# Mutating a minibinder against ribosomal protein uS8

Target, bacterial small ribosomal subunit protein uS8: MTMTDPIADMLTRIRNASRVSIRRVDIPASKLKRKISEVLLENNFIRSIDYVEDGLQGILRIRLRYTPDGISVIKGIKRISRPGLRIYKNKKDLIKGSKQPGMLVLSTSSGVMNEKEAIRRGISGEALFRIW

Starting minibinder, 70 residues: QPPPSEEISEELDEFLSLLMEYKKKARTKKQKEAYKKVVKEFDSDDDLSALEKYLKKIKKMLKEVEEENQ

A model of the two together, with the target as the first chain:
């Protein structure tokens, strides 16, 4: 099945687009993917998000951010939790991991957020990916 | 009618992969400029159904680069 890990598919597409300097990435929409994209936007990893109707689930149109020299602001993305092996982190885990460069993105009962917000709120969650 | 979102995803993945392959093989200034041109054309084309056109174009460009570099 082509969509066994839709989040990994989204992240791979973004990573590959940044490697080839493509600015527009169209991704099949979902509530979770929209929330992830909003965290990326809030943290200046992407330039914009638009929703495009396609008669089905819709398309998230993500525009990637590049420097004036054409260098991607996204340096790397690493998938952490997978459908076959979920990885959860509590506040202690997040504090230990906060020494790593970049931003950890989590799915929590209170929404999708980065590690700084999860630590601040004292919330545990599933570690989705790290982006830098 | 717009194409199904899942088919768009698969075609985009293939397009990106072929672009990476072309970028690795391109040697001459002309070949590198052709790369920049197709990327610019793709980025400016908002038509969801146009991706098949760009897939055909990059496949042709790859064949030409492979022949030129032999």
């Amino acid at each position: 099945m082509t969509m066994t890990d839709p989040i990994a598919d989204m992240l791979t597409r973004i990573r590959n687009a940044s490697r080839v300097s493509i600015r527009r990435v169209d991704i099949p929409a979902s509530k979770l993917k929209r929330k992830i994209s909003e965290v990326l936007l809030e943290n200046n990893f992407i330039r914009s998000i638009d929703y495009v109707e396609d008669g089905l689930q819709g398309i998230l149109r993500i525009r990637l951010r590049y420097t004036p020299d054409g260098i991607s602001v996204i340096k790397g993305i690493k998938r952490i939790s997978r459908p076959g092996l979920r990885i959860y982190k509590n506040k202690k885990d997040l504090i230990k991991g906060s020494k790593q460069p970049g931003m950890l993105v989590l799915s929590t009962s209170s929404g999708v957020m980065n590690e700084k917000e999860a630590i601040r709120r004292g919330i545990s969650g599933e570690a989705l990916f790290r982006i830098w | 009618q717009p194409p199904p979102s899942e088919e768009i995803s698969e075609e985009l993945d293939e397009f990106l992969s072929l672009l990476m392959e072309y970028k690795k093989k391109a040697r001459t200034k002309k070949q590198k400029e052709a790369y920049k041109k197709v990327v610019k054309e793709f980025d400016s084309d908002d038509d969801l159904s146009a991706l098949e056109k760009y897939l055909k174009k990059i496949k042709k460009m790859l064949k030409e680069v492979e022949e030129e570099n032999q």

The site on uS8 spans a helix carrying Arg13 and Val20, a loop carrying Ile22, and strands carrying Arg24, Arg61 and Arg63. The binder meets it with two helices and a loop. All structures and outcomes here are computed predictions, untested by experiment. Each variant is compared with its parent, the best design so far.

## 1. Leucine 16 to methionine

Problem: Does this variant lose or gain affinity?

Solution: It loses predicted affinity. Leu16, in the binder's first helix, rests against target Arg13, Asn16, Ala17 and Ile22. With methionine, no reliable binding mode emerges, perhaps because the longer, flexible chain fits less snugly.

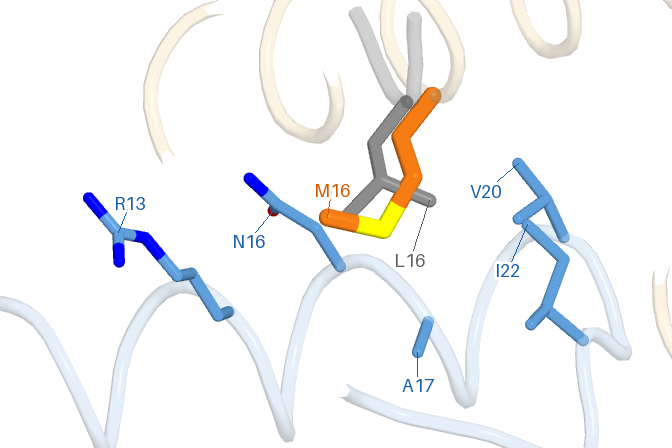
Leucine 16 (gray) to methionine (orange), with target Arg13, Asn16, Ala17, Val20 and Ile22 (blue). In every panel, a dashed line is a polar contact in that particular model; the discussion ignores those that don't recur across predictions.

## 2. Valine 39 to leucine

Problem: Is binding better after this mutation, or not?

Solution: Predicted binding is better, and Leu39 is carried forward. In the second helix, valine leans on target Ile22, whereas leucine only grazes Val20, Ser21 and Ile22. Binder Leu19 and Phe42 also lose touch with that isoleucine, so the contacts do not explain the gain.

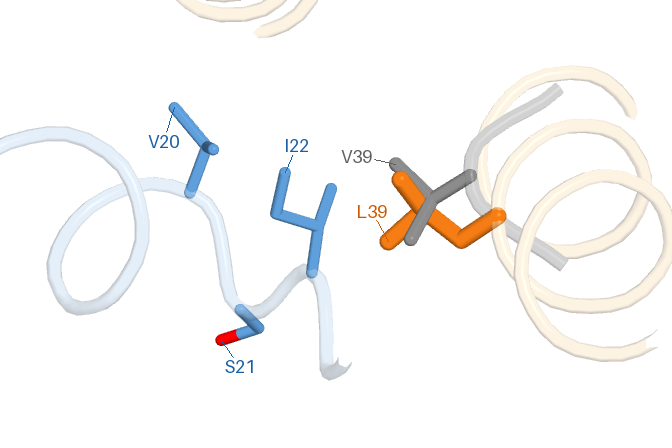
Valine 39 to leucine, with target Val20, Ser21 and Ile22.

## 3. Tyrosine 35 to arginine

Problem: Would this variant outcompete the parent?

Solution: No, it is predicted to lose badly. Tyr35, in the second helix, hydrogen-bonds to the backbone of target Val20. Arginine leaves the binder's placement uncertain, possibly because it trades a rigid ring for positive charge beside an arginine-rich surface.

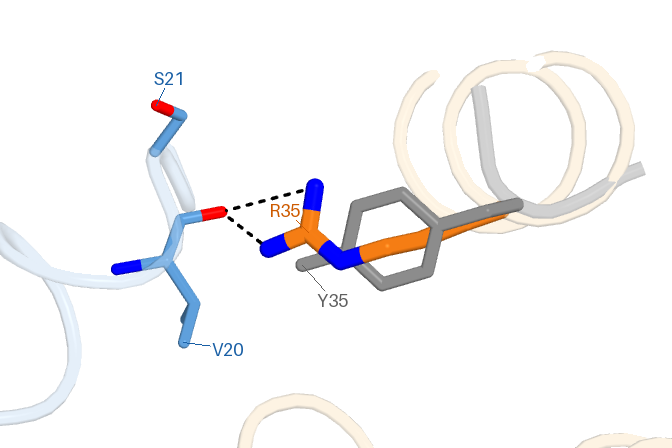
Tyrosine 35 to arginine, with target Val20 and Ser21.

## 4. Phenylalanine 42 to tyrosine

Problem: Is this an upgrade for binding?

Solution: Yes, a predicted upgrade, and Tyr42 joins the parent. At this second-helix position, phenylalanine lies against target Arg24. Tyrosine keeps that contact, adds a backbone hydrogen bond there and reaches target Ile22. Binder Phe15 replaces Leu16 against that isoleucine, while binder Asp13 loses packing against target Arg13. The gain may reflect this wider resettling.

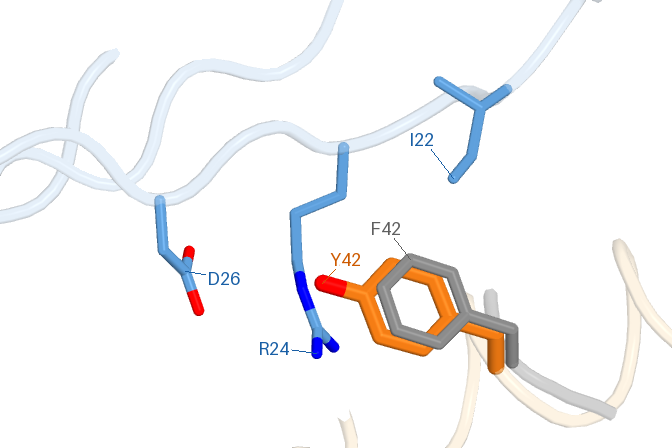
Phenylalanine 42 to tyrosine, with target Ile22, Arg24 and Asp26.

## 5. Aspartate 45 to proline

Problem: What is the verdict on this mutation?

Solution: Strongly detrimental to modelled binding. Binder loop residue Asp45 makes a backbone hydrogen bond with target Arg24. Proline yields no convincing complex, plausibly because its ring restricts the loop's shape.

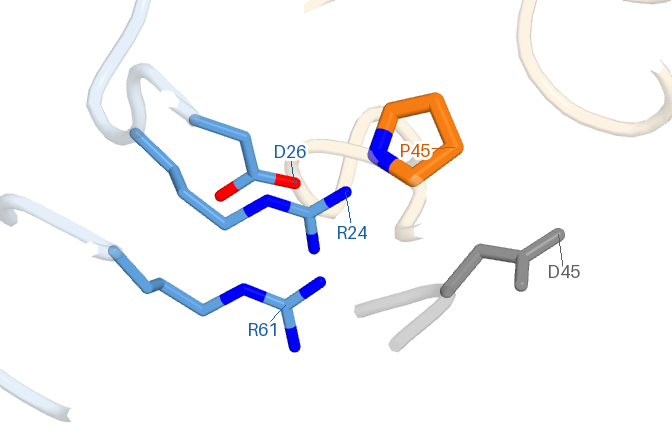
Aspartate 45 to proline, overlaid on the parent's pose, with target Arg24, Asp26 and Arg61.

## 6. Leucine 19 to phenylalanine

Problem: Should this mutation go into affinity maturation?

Solution: No, it severely undermines predicted binding. Leu19, in the first helix, contacts target Val20, and phenylalanine reaches both Val20 and Ile22. The contacts leave the loss unexplained, though the ring may be too bulky.

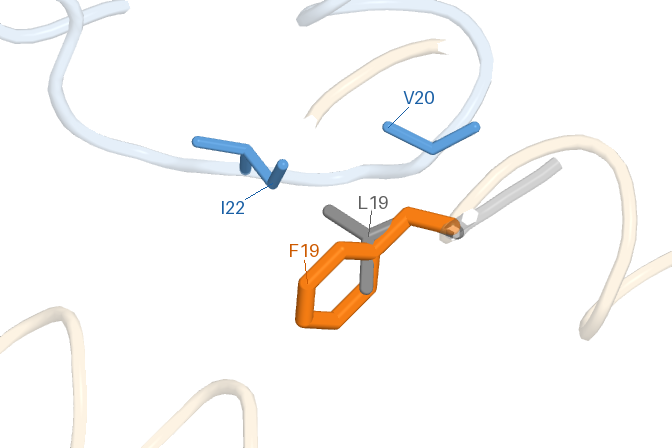
Leucine 19 to phenylalanine, with target Val20 and Ile22.

## 7. Proline 4 to alanine

Problem: Is affinity gained or lost relative to the parent?

Solution: Neither, by prediction, so proline stays. Pro4, in the binder's opening loop, sits against target Leu56, which alanine merely brushes. That contact seems to matter little.

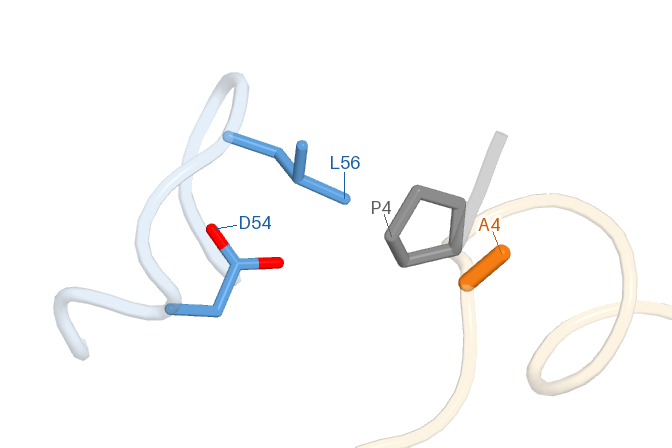
Proline 4 to alanine, with target Asp54 and Leu56.

## 8. Leucine 16 to isoleucine

Problem: Does this variant bind better, or not?

Solution: No, computed binding is worse. Isoleucine keeps leucine's contacts with target Asn16 and Ala17 but trades Arg13 for Ile22. Binder Leu12 also loses target Arg13, while binder Leu19 gains target Ile22. As with methionine, leucine's particular shape seems to fit better.

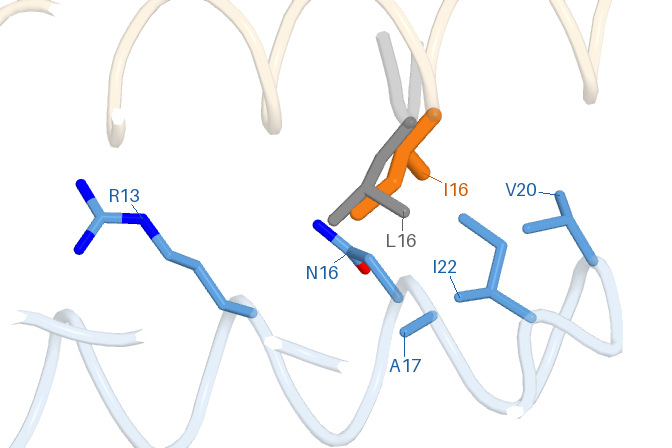
Leucine 16 to isoleucine, with target Arg13, Asn16, Ala17 and Ile22.

## 9. Serine 9 to glutamate

Problem: Would this variant beat the parent to the target?

Solution: Yes, it is predicted to, and Glu9 is kept. In the first helix, serine scarcely reaches target Arg13 and Pro28. Glutamate packs against both and forms salt bridges with target Arg13 and Lys33, while binder Leu48 replaces Ile8 against target Ile59. Charge pairing, closer packing or greater helix propensity could each contribute.

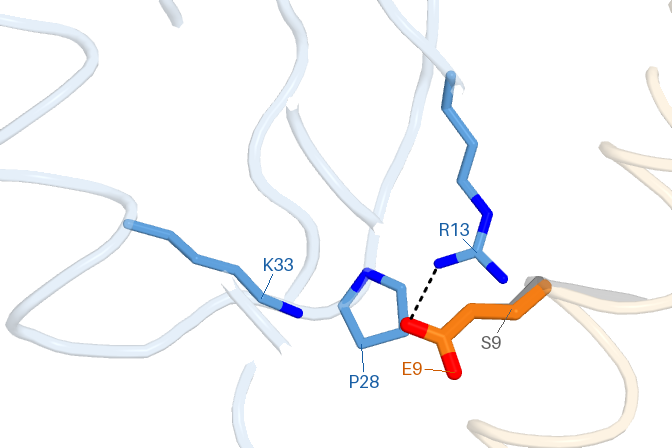
Serine 9 to glutamate, with target Arg13, Pro28 and Lys33.

## 10. Proline 2 to leucine

Problem: Is this variant an upgrade over the parent?

Solution: No, it is a predicted sideways move, and proline remains. Neither residue makes lasting contact with the target from the binder's tip.

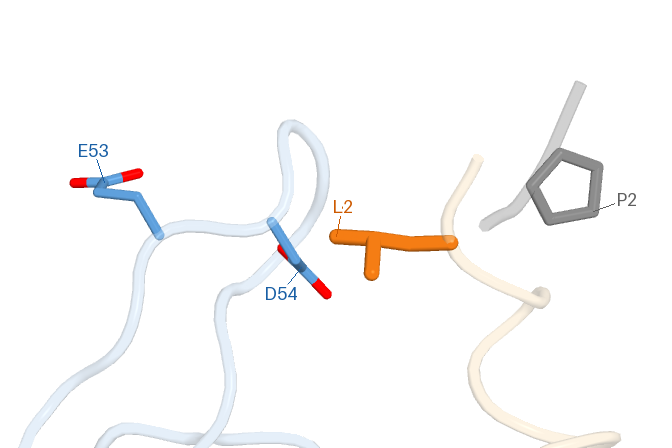
Proline 2 to leucine, the parent overlaid on the variant's pose, with target Glu53 and Asp54.

## 11. Glutamate 9 to alanine

Problem: What is the verdict here?

Solution: Neutral for predicted binding, so Glu9 stays. Alanine gives up target Arg13 and Lys33 but keeps Pro28. Binder Ser5 gains a hydrogen bond to target Gln57, and binder Ile8 regains target Ile59, which may compensate. The salt bridges thus look dispensable: what glutamate and alanine share over serine is firmer packing on target Pro28 and a preference for helices.

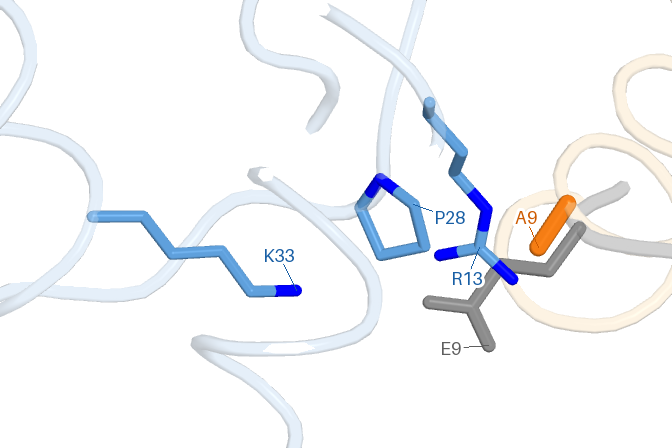
Glutamate 9 to alanine, with target Arg13, Pro28 and Lys33.

## 12. Aspartate 45 to asparagine

Problem: Does this mutation belong in affinity maturation?

Solution: It is optional, since modelled binding seems unaffected, and the parent keeps Asp45. Both residues make the backbone hydrogen bond with target Arg24. Together with the proline result, this suggests that backbone geometry matters more here than charge.

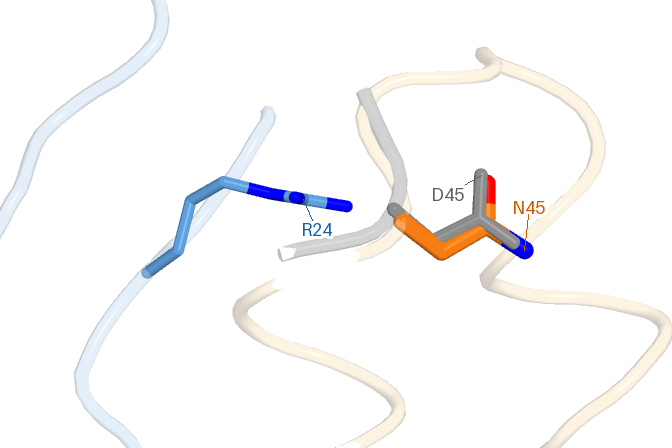
Aspartate 45 to asparagine, with target Arg24.

## 13. Leucine 12 to tryptophan

Problem: Does affinity rise or fall?

Solution: Predicted affinity falls sharply. Leu12, in the first helix, touches target Arg13, and tryptophan extends to Val25 and Asp26 as well. Binder Tyr42 gains a hydrogen bond to target Arg24, but binder Ser5 leaves target Pro28, and binder Glu9 loses its packing on target Arg13 and its bridge to Lys33. The large ring may wedge the helix away.

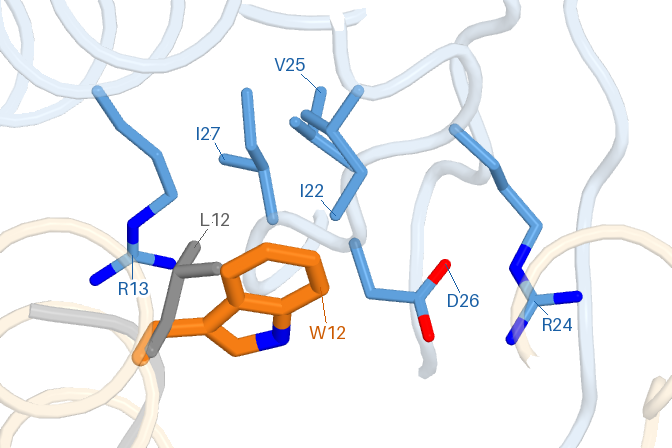
Leucine 12 to tryptophan, with target Arg13, Arg24, Val25 and Asp26.

## 14. Aspartate 43 to isoleucine

Problem: Is binding better afterward, or not?

Solution: No, it is predicted to be far worse. Asp43, in the second helix, lies against target Arg23, makes a backbone hydrogen bond with Arg24 and forms a salt bridge with Arg63. The variant has no dependable pose, plausibly because a branched hydrocarbon suits these arginines poorly.

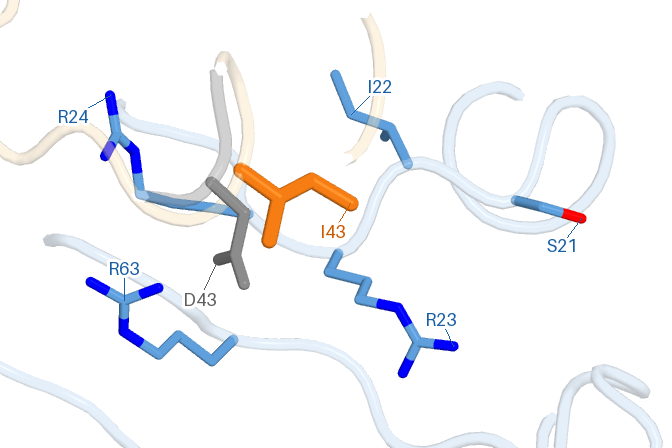
Aspartate 43 to isoleucine, overlaid on the parent's pose, with target Arg23, Arg24 and Arg63.

## 15. Aspartate 13 to isoleucine

Problem: Would this variant win in competition with the parent?

Solution: No, it is expected to lose heavily. Asp13, in the first helix, forms a salt bridge with target Arg13. With isoleucine the binder cannot be placed reliably, suggesting that this charge pair helps anchor it.

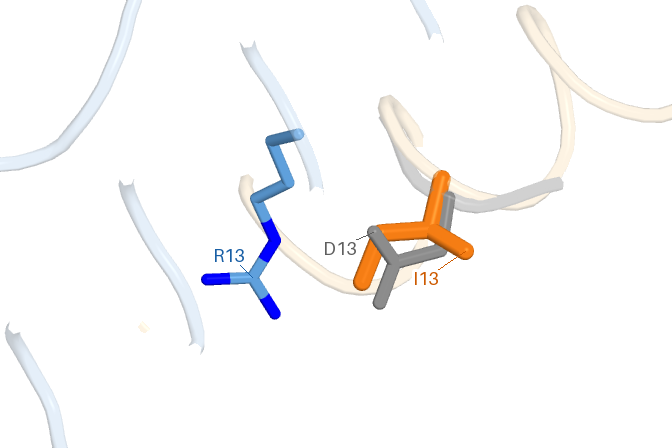
Aspartate 13 to isoleucine, overlaid on the parent's pose, with target Arg13.

## 16. Methionine 20 to phenylalanine

Problem: Is this mutation an upgrade?

Solution: No, predicted binding moves sideways, and Met20 stays. Both side chains reach from the first helix to target Arg19 and Val20, so either hydrophobic shape seems to serve.

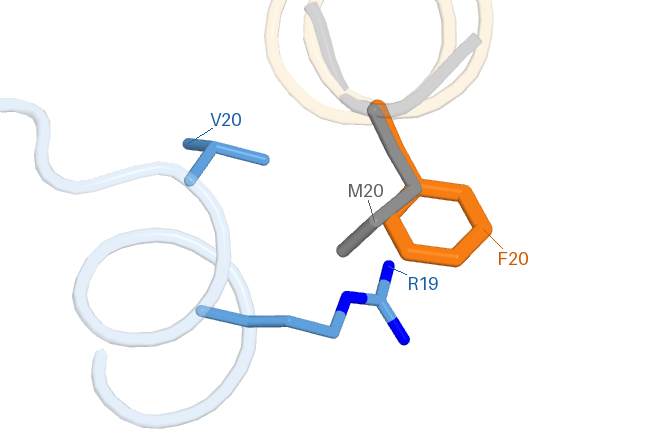
Methionine 20 to phenylalanine, with target Arg19 and Val20.

## What uS8 wants from a binder

The best design combines valine 39 to leucine, phenylalanine 42 to tyrosine and serine 9 to glutamate. It is predicted to bind far better than the start, through a confidently modelled interface.

Final sequence: QPPPSEEIEEELDEFLSLLMEYKKKARTKKQKEAYKKVLKEYDSDDDLSALEKYLKKIKKMLKEVEEENQ

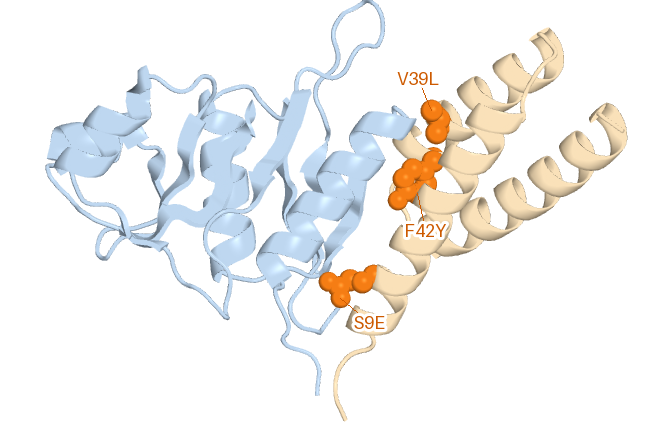
The final complex, target pale blue and binder pale orange, with mutated side chains as orange spheres.

The predictions favor acidic binder residues facing the target's arginines: Asp13 against Arg13, and Asp43 against Arg63. Binder Asp46 bridges to target Arg24, Arg61 and Arg63, though no variant tests it. Between these charged anchors, they favor leucines at binder positions 12, 16, 19 and 39, with Tyr35 bonding to the backbone of target Val20 and Tyr42 lying against target Ile22 and Arg24.

Binder position 9 accepts glutamate or alanine, 20 methionine or phenylalanine, and 45 aspartate or asparagine. The predictions disfavor aromatic bulk at 12 or 19, methionine or isoleucine at 16, arginine at 35, proline at 45, and isoleucine in place of the acids at 13 and 43.